The starting design is a 73-residue helical minibinder set against an RNA polymerase sigma subunit from Myxococcales, possibly a single domain of it. Nothing here has been measured: the structures and the effects of mutations all come from a model that predicts structure.

Target: MEAATLEQWYALYGYAVHRRCVRLLQSEAEADDALHEVFLRAWRYAHTLEGEEPLPWLYRIADRHCVDLLRRRARHVPSEDVKGPLPEEASAPDTSEQMHLFGQVLSACKERVRDTAVLYYLDELTQDEVAESLGCSRKTVKERLAQFKAVASRLLTGGRAKRGTG

Starting design: DDDDDDDDRRRRRRARLRERVDELDDRFRRNGLTASDIPEAANLFLELIVIEDDEDSPSFRIARRLVRFQLRR

Here is the predicted structure of the unmutated complex.
């Protein structure tokens, strides 16, 4: 029973947790490892979760784990990495991650629109869950999803005239 | 009269997208997806997002699963 519940949480929230780890660690490889550790810890401590929503709890586990990893890196490398991983350092997307059109659409969207679309379309969160995760209203979620769709439509066709070029 | 042609075009396009989703899902079940399959799956899902009215349709769910699996890697 508990294992089946954690498998459901992994399916529902794994991408969101992974995205959070990527933002914190600035590394896909480390985020992959962190994701596994987060869910191992979630498995161990799931019995302590009463009435609390899973995603915020998973985020706290992820944050603590990733902060511990960043502190270990700071001790191991005594360089002037005093600011740590700044949240705005992801100034330019890695082109190897953005080769497909879906990635181009995400890159063309503002970060909030991109995060909204990822959580909703990829992680299967409800609009209410997305709103809660991002700290915005459900109406804002709908607006951002419409913005994502508009960008996607534009990039897929290069404008509506491209369908008639034959 | 010509408004019905737009509905038919959308229905045909949706049907073709569903067939492609089913083909990708079959490949995934047999062999997994390769790195070259990832752009195809992501683009297909993006097309569904734009044209699909029912975000809970089987094709929508399958395409999302395929893309989500790849993005985790």
């Amino acid at each position: 029973m508990e294992a089946a519940t954690l498998e459901q949480w992994y399916a529902l929230y794994g991408y969101a947790v992974h995205r959070r780890c990527v933002r914190l660690l600035q590394s896909e490889a480390e985020a992959d490892d962190a994701l596994h550790e987060v869910f191992l810890r979630a498995w161990r401590y799931a019995h302590t979760l009463e009435g609390e929503e899973p995603l915020p709890w998973l985020y706290r586990i992820a944050d603590r784990h990733c902060v511990d990893l960043l502190r270990r890196r700071a001790r191991h490398v005594p360089s002037e990495d005093v600011k740590g991983p700044l949240p705005e350092e992801a100034s330019a997307p890695d082109t190897s991650e953005q080769m497909h059109l879906f990635g181009q659409v995400l890159s063309a969207c503002k970060e909030r629109v991109r995060d909204t679309a990822v959580l909703y379309y990829l992680d299967e969160l409800t609009q209410d869950e997305v709103a809660e995760s991002l700290g915005c209203s459900r109406k804002t979620v709908k607006e951002r999803l419409a913005q994502f769709k508009a960008v996607a439509s534009r990039l897929l066709t290069g404008g509506r005239a491209k369908r008639g070029t034959g | 009269d010509d408004d019905d042609d737009d509905d038919d075009r959308r229905r045909r396009r949706r049907a073709r997208l569903r067939e492609r989703v089913d083909e990708l899902d079959d490949r995934f079940r047999r062999n997994g997806l390769t790195a070259s399959d990832i752009p195809e799956a992501a683009n297909l899902f993006l097309e569904l997002i734009v044209i699909e009215d029912d975000e809970d349709s089987p094709s929508f769910r399958i395409a999302r699963r395929l893309v989500r699996f790849q993005l985790r890697r």

The binder's second helix lays Phe45, Leu46, Ile49 and Val50 on a largely nonpolar target surface that includes Leu101, Phe102, Tyr121, Phe148 and Leu156. Its third helix covers the target's Tyr121 and Leu122 and forms salt bridges with Glu124. Each round mutates the binder that is best so far, called the incumbent.

## Round 1: positions 46 and 49

What happens on changing leucine 46 to lysine and isoleucine 49 to methionine? Leu46 nestles among the target's Leu101, Phe102, Val105, Phe148, Ala152 and Leu156, while Ile49 meets Phe102, Tyr121, Phe148 and Lys149.

Result: A large predicted loss, with no reliable placement of the binder. Burying lysine's charge is a likely cause, though methionine may contribute.

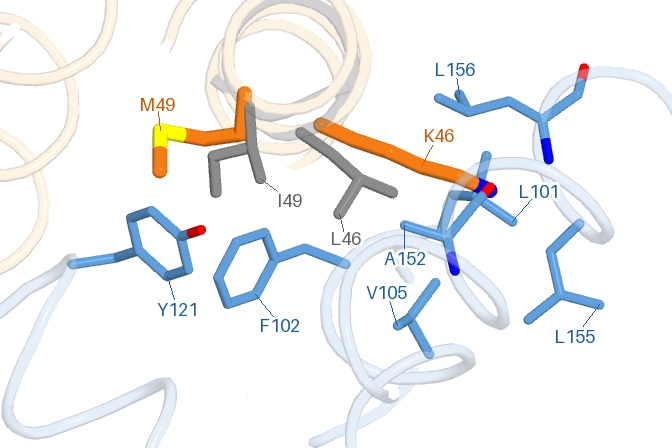
Lys46 and Met49 overlaid on the earlier pose near the target's Phe102 and Tyr121, with old side chains gray, new ones orange and target residues blue. Dashes in these pictures mark polar contacts in a single prediction; the text counts only contacts that most of the models share.

## Round 2: positions 55 and 67

How does the binder take glutamate 55 to arginine and valine 67 to tyrosine? Glu55 hydrogen-bonds to the target's Tyr120 and pairs with Lys149; Val67 touches Leu122.

Result: The prediction is about level, so the incumbent stays. In a shifted pose, Arg55 bonds to the target backbone at Tyr120 and Leu125, and Tyr67 adds Phe102. The binder's Asp53 takes over Lys149, perhaps offsetting contacts lost elsewhere.

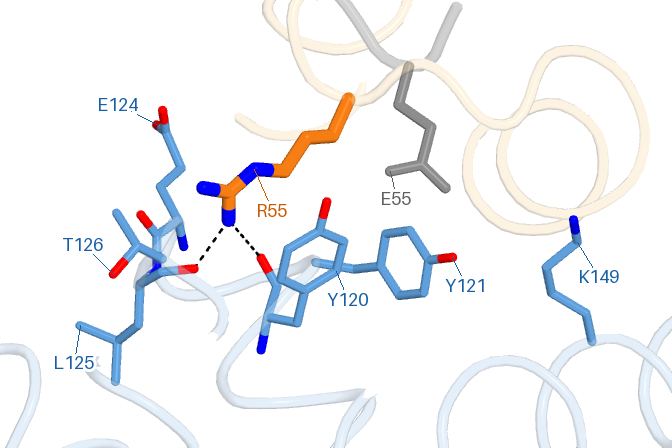
Glutamate 55 to arginine, beside the target's Tyr120, Leu125 and Lys149.

## Round 3: positions 45, 46 and 47

What follows from phenylalanine 45 to leucine, leucine 46 to alanine and glutamate 47 to aspartate? Phe45 rests on the target's Phe102, Tyr121 and Leu122, Leu46 fills the neighboring nonpolar patch, and Glu47 touches Leu156.

Result: The predicted loss is large, and the binding mode becomes uncertain. All three side chains shrink, probably leaving the interface underfilled.

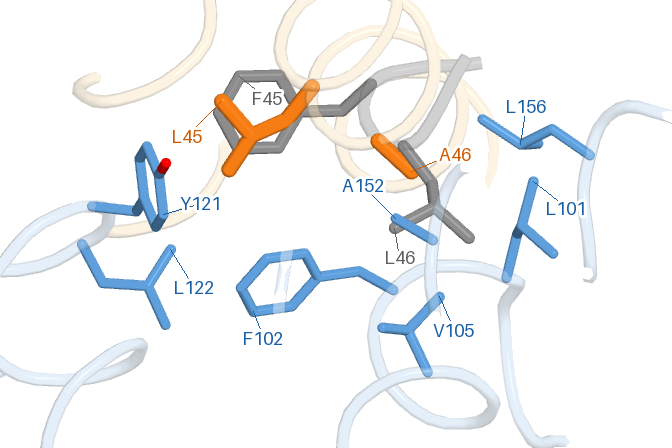
Leucine 46 to alanine and phenylalanine 45 to leucine, near the target's Phe102, Leu122 and Leu156.

## Round 4: positions 45 and 60

What about phenylalanine 45 to valine with phenylalanine 60 to arginine? Both rings contact the target's Tyr121, and Phe45 also meets Phe102 and Leu122.

Result: This is a predicted loss, without a dependable pose. Losing aromatic cover over Tyr121 may explain it, but the two mutations cannot be separated.

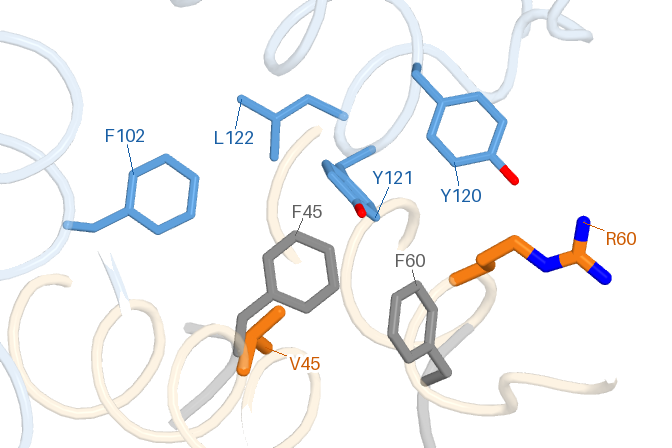
Arg60 and Val45 overlaid on the earlier pose, near the target's Tyr121 and Phe102.

## Round 5: positions 45 and 46

How do phenylalanine 45 to alanine and leucine 46 to tyrosine fare? The original residues flank the target's Phe102, with Phe45 reaching Leu122 and Leu46 reaching Leu156.

Result: A large loss is predicted, and the model cannot dock the binder with confidence. Alanine probably leaves a gap, while tyrosine may crowd the leucine's site.

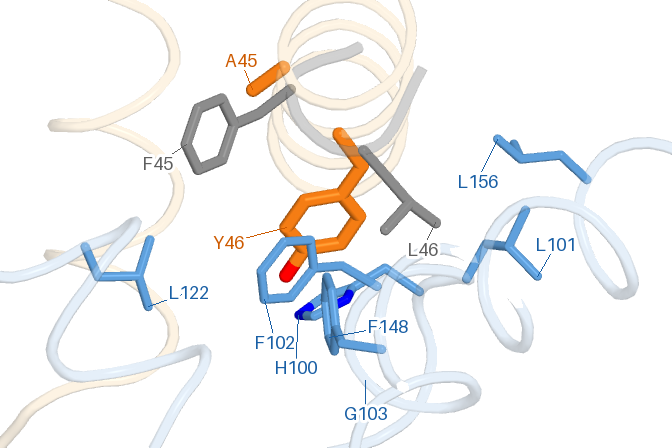
Tyr46 and Ala45 overlaid on the earlier pose, near the target's Leu101, Phe102 and Phe148.

## Round 6: positions 64 and 67

What comes of arginine 64 to glutamine and valine 67 to isoleucine? Arg64 bonds to the backbone of the target's Tyr121 and forms a salt bridge with Glu124. Both residues touch Leu122.

Result: Little predicted change, and neither is kept. The pose moves, Gln64 retains the backbone bond, and Ile67 only grazes Leu122. This salt bridge seems dispensable, perhaps because the binder's Arg68 also pairs with Glu124.

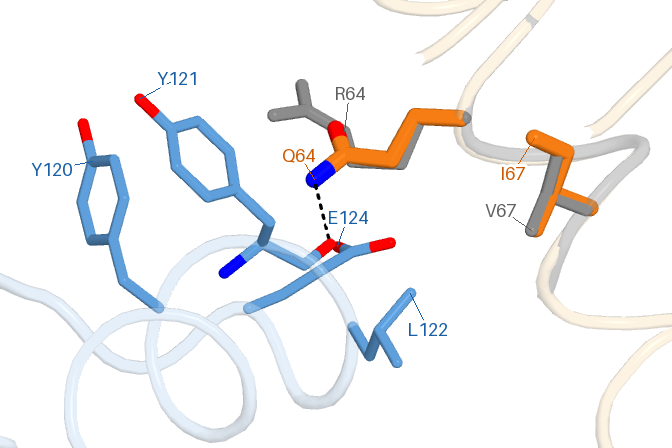
Arginine 64 to glutamine and valine 67 to isoleucine, by the target's Tyr121, Leu122 and Glu124.

## Round 7: position 39

What does proline 39 to glutamine do? Pro39, in the second helix, lies against the target's His100.

Result: A predicted gain makes this the incumbent. Gln39 hardly reaches His100, but the binder shifts and its Glu52 pairs with the target's Lys149. Removing proline may relax the helix, so the benefit could be indirect.

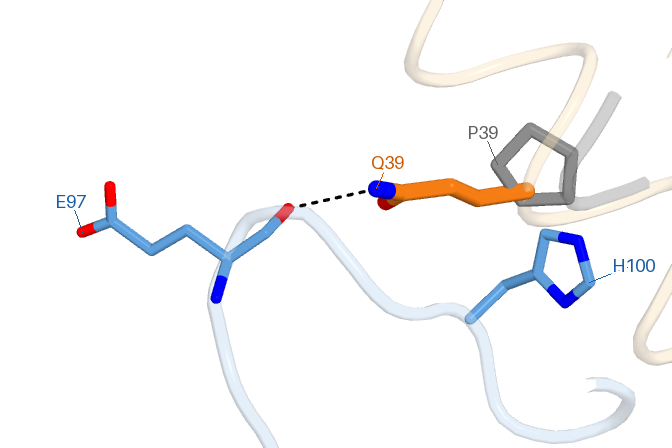
Proline 39 to glutamine, near the target's Glu97 and His100.

## Round 8: positions 42 and 52

What is the effect of alanine 42 to serine and glutamate 52 to aspartate? Ala42 contacts the target's His100, and Glu52, in a loop, pairs with Lys149.

Result: The pair brings a predicted gain and is carried forward. Ser42 stays on His100 and adds a hydrogen bond to the target backbone at Phe102, while Asp52 keeps the salt bridge. Either the new bond or the shorter acid could help.

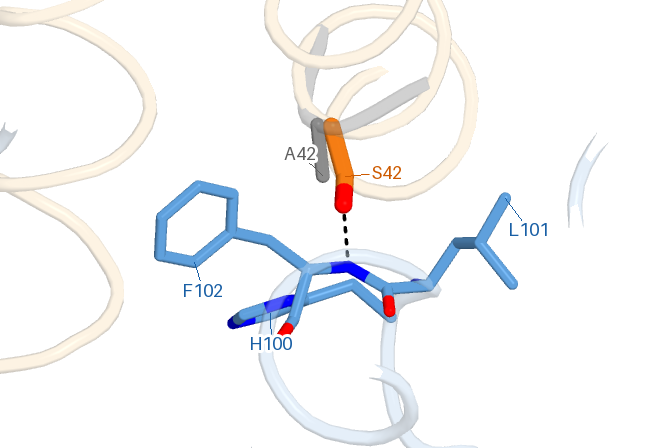
Alanine 42 to serine, beside the target's His100, Leu101 and Phe102.

## Round 9: positions 30 and 65

Do arginine 30 to lysine and arginine 65 to leucine matter? These residues, in the first and third helices, have no lasting target contact.

Result: The prediction hardly moves, and the incumbent stands. Neither replacement engages the target, which probably explains the tie, although a shift lets the binder's Ser42 bond to the target's His100.

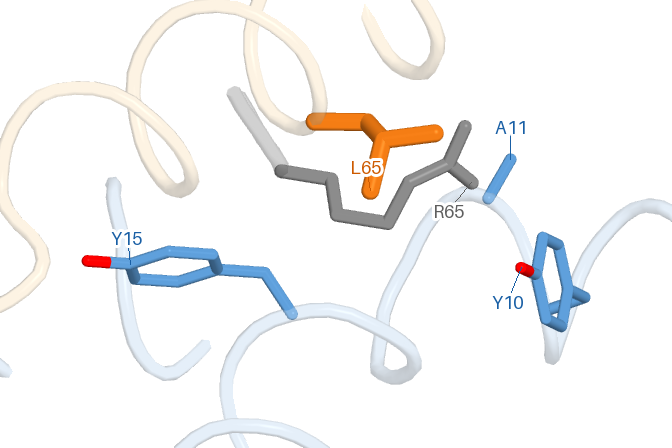
Arginine 65 to leucine, with the target's Tyr10, Ala11 and Tyr15.

## Round 10: position 39

What if the mutation is glutamine 39 to histidine? In the incumbent, Gln39 leans on the target's His100.

Result: No real predicted difference, so glutamine stays. His39 makes the same contact in a shifted pose, suggesting that either polar side chain serves.

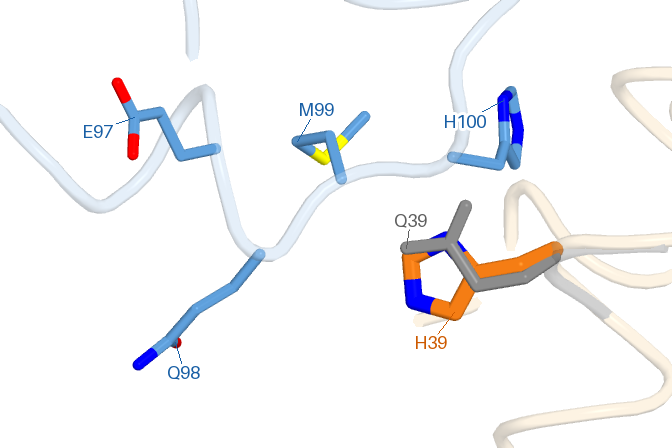
Glutamine 39 to histidine, near the target's Met99 and His100.

## Round 11: positions 46, 55 and 72

Where do leucine 46 to threonine, glutamate 55 to leucine and arginine 72 to alanine lead? Leu46 sits in the target's patch around Phe102, Glu55 bonds to Tyr120, and Arg72 touches Tyr15 and bonds to it through backbone.

Result: They lead to a predicted loss. As the pose shifts, Thr46 keeps the target's Leu101 and Leu156 but loses Phe102, Val105 and Phe148. Leu55 touches Tyr120 and Tyr121 without the hydrogen bond, and Ala72 lets go of Tyr15. Thinner packing and missing bonds may share the blame.

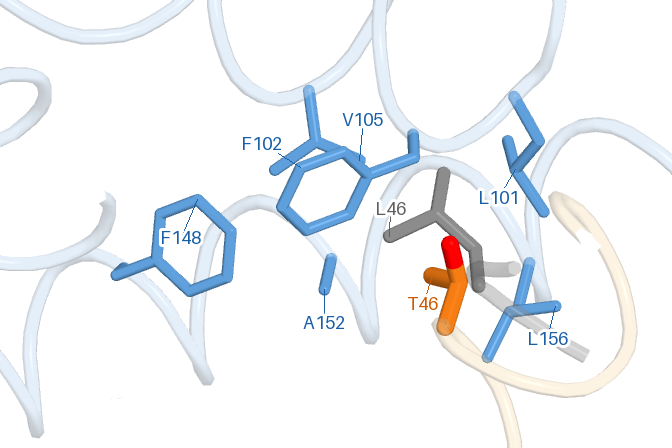
Leucine 46 to threonine, among the target's Leu101, Phe102, Phe148 and Leu156.

## Round 12: position 28

Does phenylalanine 28 to tyrosine register? Phe28, in the first helix, makes no regular contact with the target.

Result: Predicted binding is essentially unchanged, and phenylalanine remains. Tyr28 also stays clear, so its hydroxyl presumably finds no target partner.

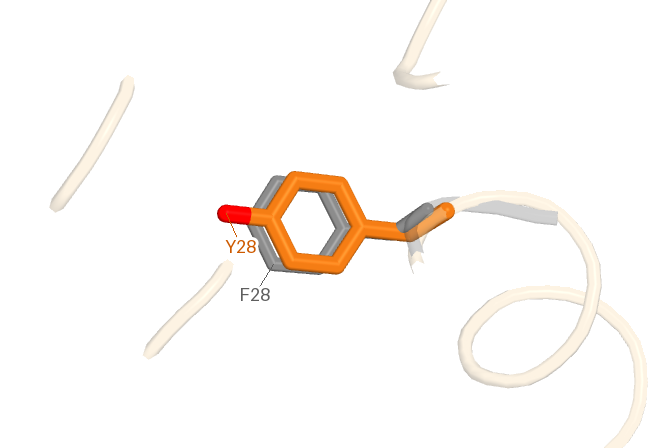
Phenylalanine 28 to tyrosine, with no target residue near enough to draw.

## Round 13: positions 28 and 64

How do phenylalanine 28 to leucine and arginine 64 to alanine compare with the incumbent? Phe28 is off the interface, while Arg64 touches the target's Leu122 and pairs with Glu124.

Result: A predicted tie, so neither is adopted. Leu28 brushes the target's Gln8, and Ala64 skims Tyr121 and Leu122. The binder's Arg65 picks up Glu124 and Ser42 bonds to His100, plausibly compensating.

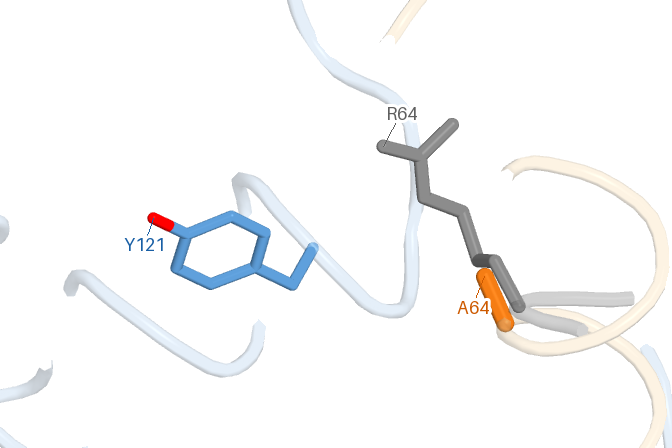
Arginine 64 to alanine, next to the target's Tyr121.

## Round 14: positions 35 and 64

What do alanine 35 to asparagine and arginine 64 to lysine bring? Ala35, in the second helix, has no steady partner; Arg64 meets the target's Leu122 and Glu124.

Result: The outcome is a predicted loss. Asn35 finds no partner, and Lys64 touches the target's Tyr121 and Glu124 without a salt bridge. Since variants with glutamine or alanine at 64 held level, the contacts leave this unexplained.

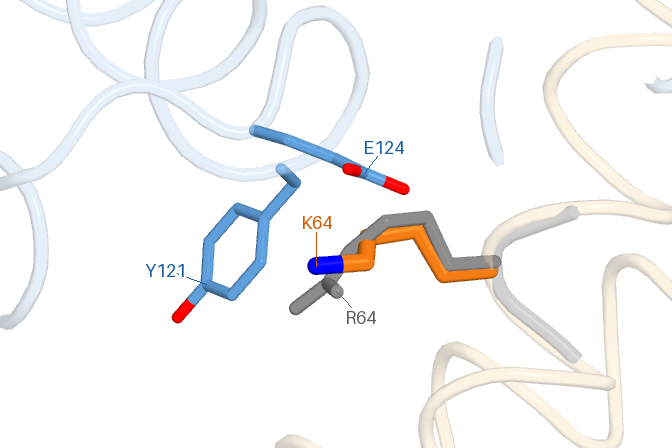
Arginine 64 to lysine, by the target's Tyr121 and Glu124.

## Round 15: position 64

What about arginine 64 to phenylalanine alone? The arginine lies along the target's Leu122 and offers its charge to Glu124.

Result: The model gives a large predicted loss and no trustworthy pose. Smaller uncharged residues were tolerated, so the likelier problem is a rigid, bulky ring at this polar rim.

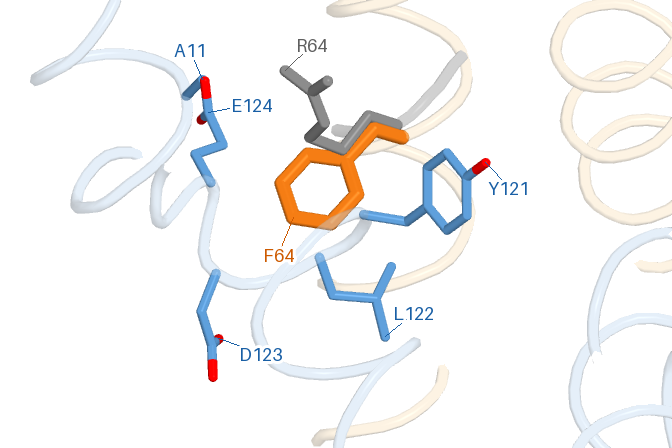
Phe64 overlaid on the earlier pose, near the target's Tyr121, Leu122 and Glu124.

## Round 16: position 49

How does isoleucine 49 to threonine play out? Ile49 sits against the target's Tyr121, Phe148 and Lys149.

Result: This single mutation causes a large predicted loss, leaving the placement in doubt. Threonine is branched like isoleucine but smaller and polar, which suggests that the site needs nonpolar bulk.

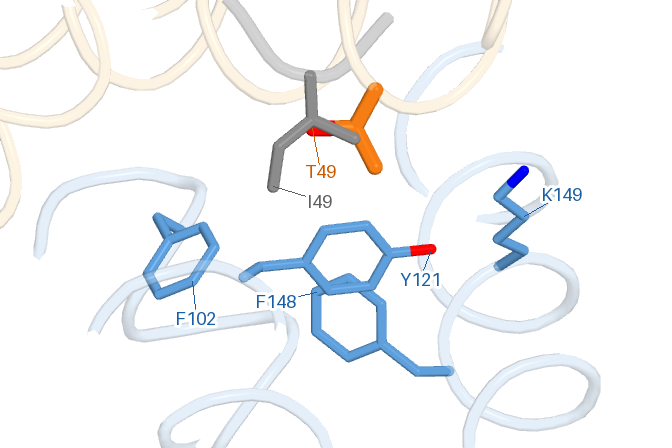
Isoleucine 49 to threonine, near the target's Tyr121, Phe148 and Lys149.

## Round 17: positions 35, 42 and 69

What happens with alanine 35 to glutamate, serine 42 to histidine and phenylalanine 69 to glutamate? Ala35 has no steady contact, Ser42 touches the target's His100 and bonds to the Phe102 backbone, and Phe69 grazes Tyr15.

Result: All three enter the incumbent with a predicted gain. The pose adjusts, Glu35 hydrogen-bonds to the target's His100, and His42 trades the backbone bond for packing against Phe102 as well as His100. Glu69 has no lasting partner. A fuller grip around His100 may be responsible, though no mutation is isolated.

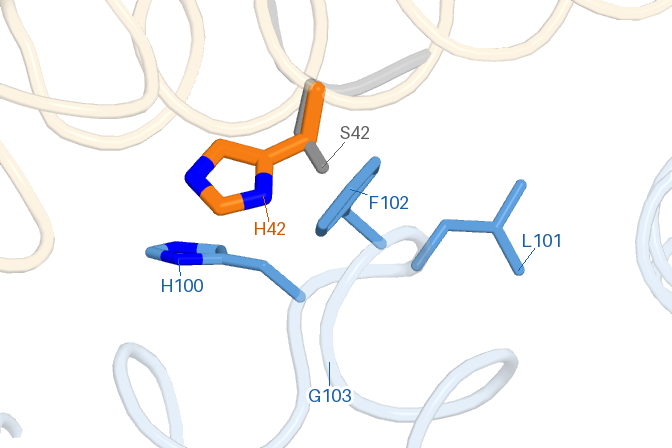
Serine 42 to histidine, beside the target's His100 and Phe102.

## Round 18: positions 43, 49 and 73

What results from asparagine 43 to tyrosine, isoleucine 49 to glutamine and arginine 73 to asparagine? Asn43 touches the target's Leu101, Ile49 meets Tyr121, Phe148 and Lys149, and the terminal Arg73 has no steady contact.

Result: The predicted loss is large, with no convincing pose. A polar residue at 49 is again suspect, although the other mutations may contribute.

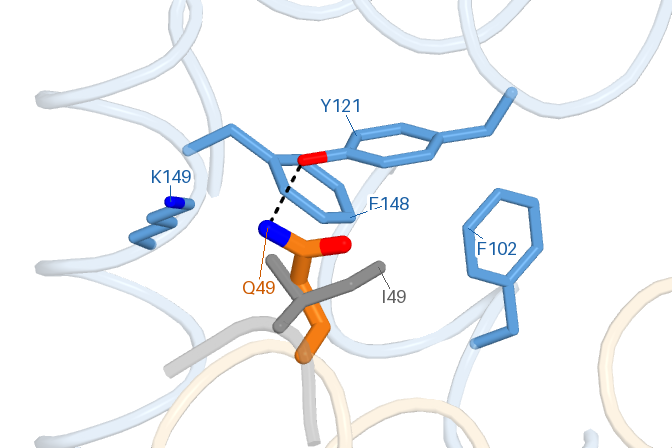
Isoleucine 49 to glutamine, near the target's Phe102, Tyr121 and Phe148.

## The final design

The best design comes from round 17, with a confidently modelled interface and a large predicted gain over the start. It carries Glu35, Gln39, His42, Asp52 and Glu69.

Final design: DDDDDDDDRRRRRRARLRERVDELDDRFRRNGLTESDIQEAHNLFLELIVIDDDEDSPSFRIARRLVREQLRR

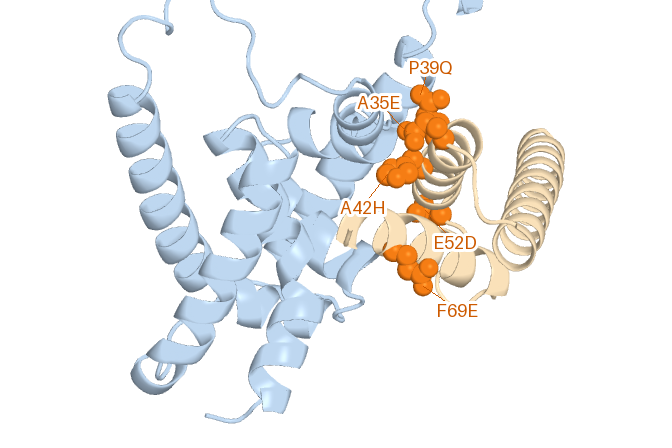
The final complex, with the target pale blue, the binder pale orange and side chains that differ from the start as orange spheres.

## What this target wants

The predictions favor a nonpolar core on the binder's second helix: an aromatic ring at 45 against the target's Phe102, Tyr121 and Leu122, leucine at 46 between Leu101 and Phe148, and isoleucine at 49 against Tyr121 and Phe148. Every variant altering these positions is a predicted loss, though only 49 is tested alone. The binder's Val50 and Phe60 extend this packing.

The predicted gains come around the edges. Near the target's His100, the favored binder has glutamate at 35, glutamine or histidine rather than proline at 39, and histidine at 42. An acid at 52 pairs with the target's Lys149, and arginines at 64 and 68 meet Glu124, though Arg64 is sometimes replaceable. The predictions argue against shrinking the core, placing polar or charged groups in it, or putting phenylalanine at 64.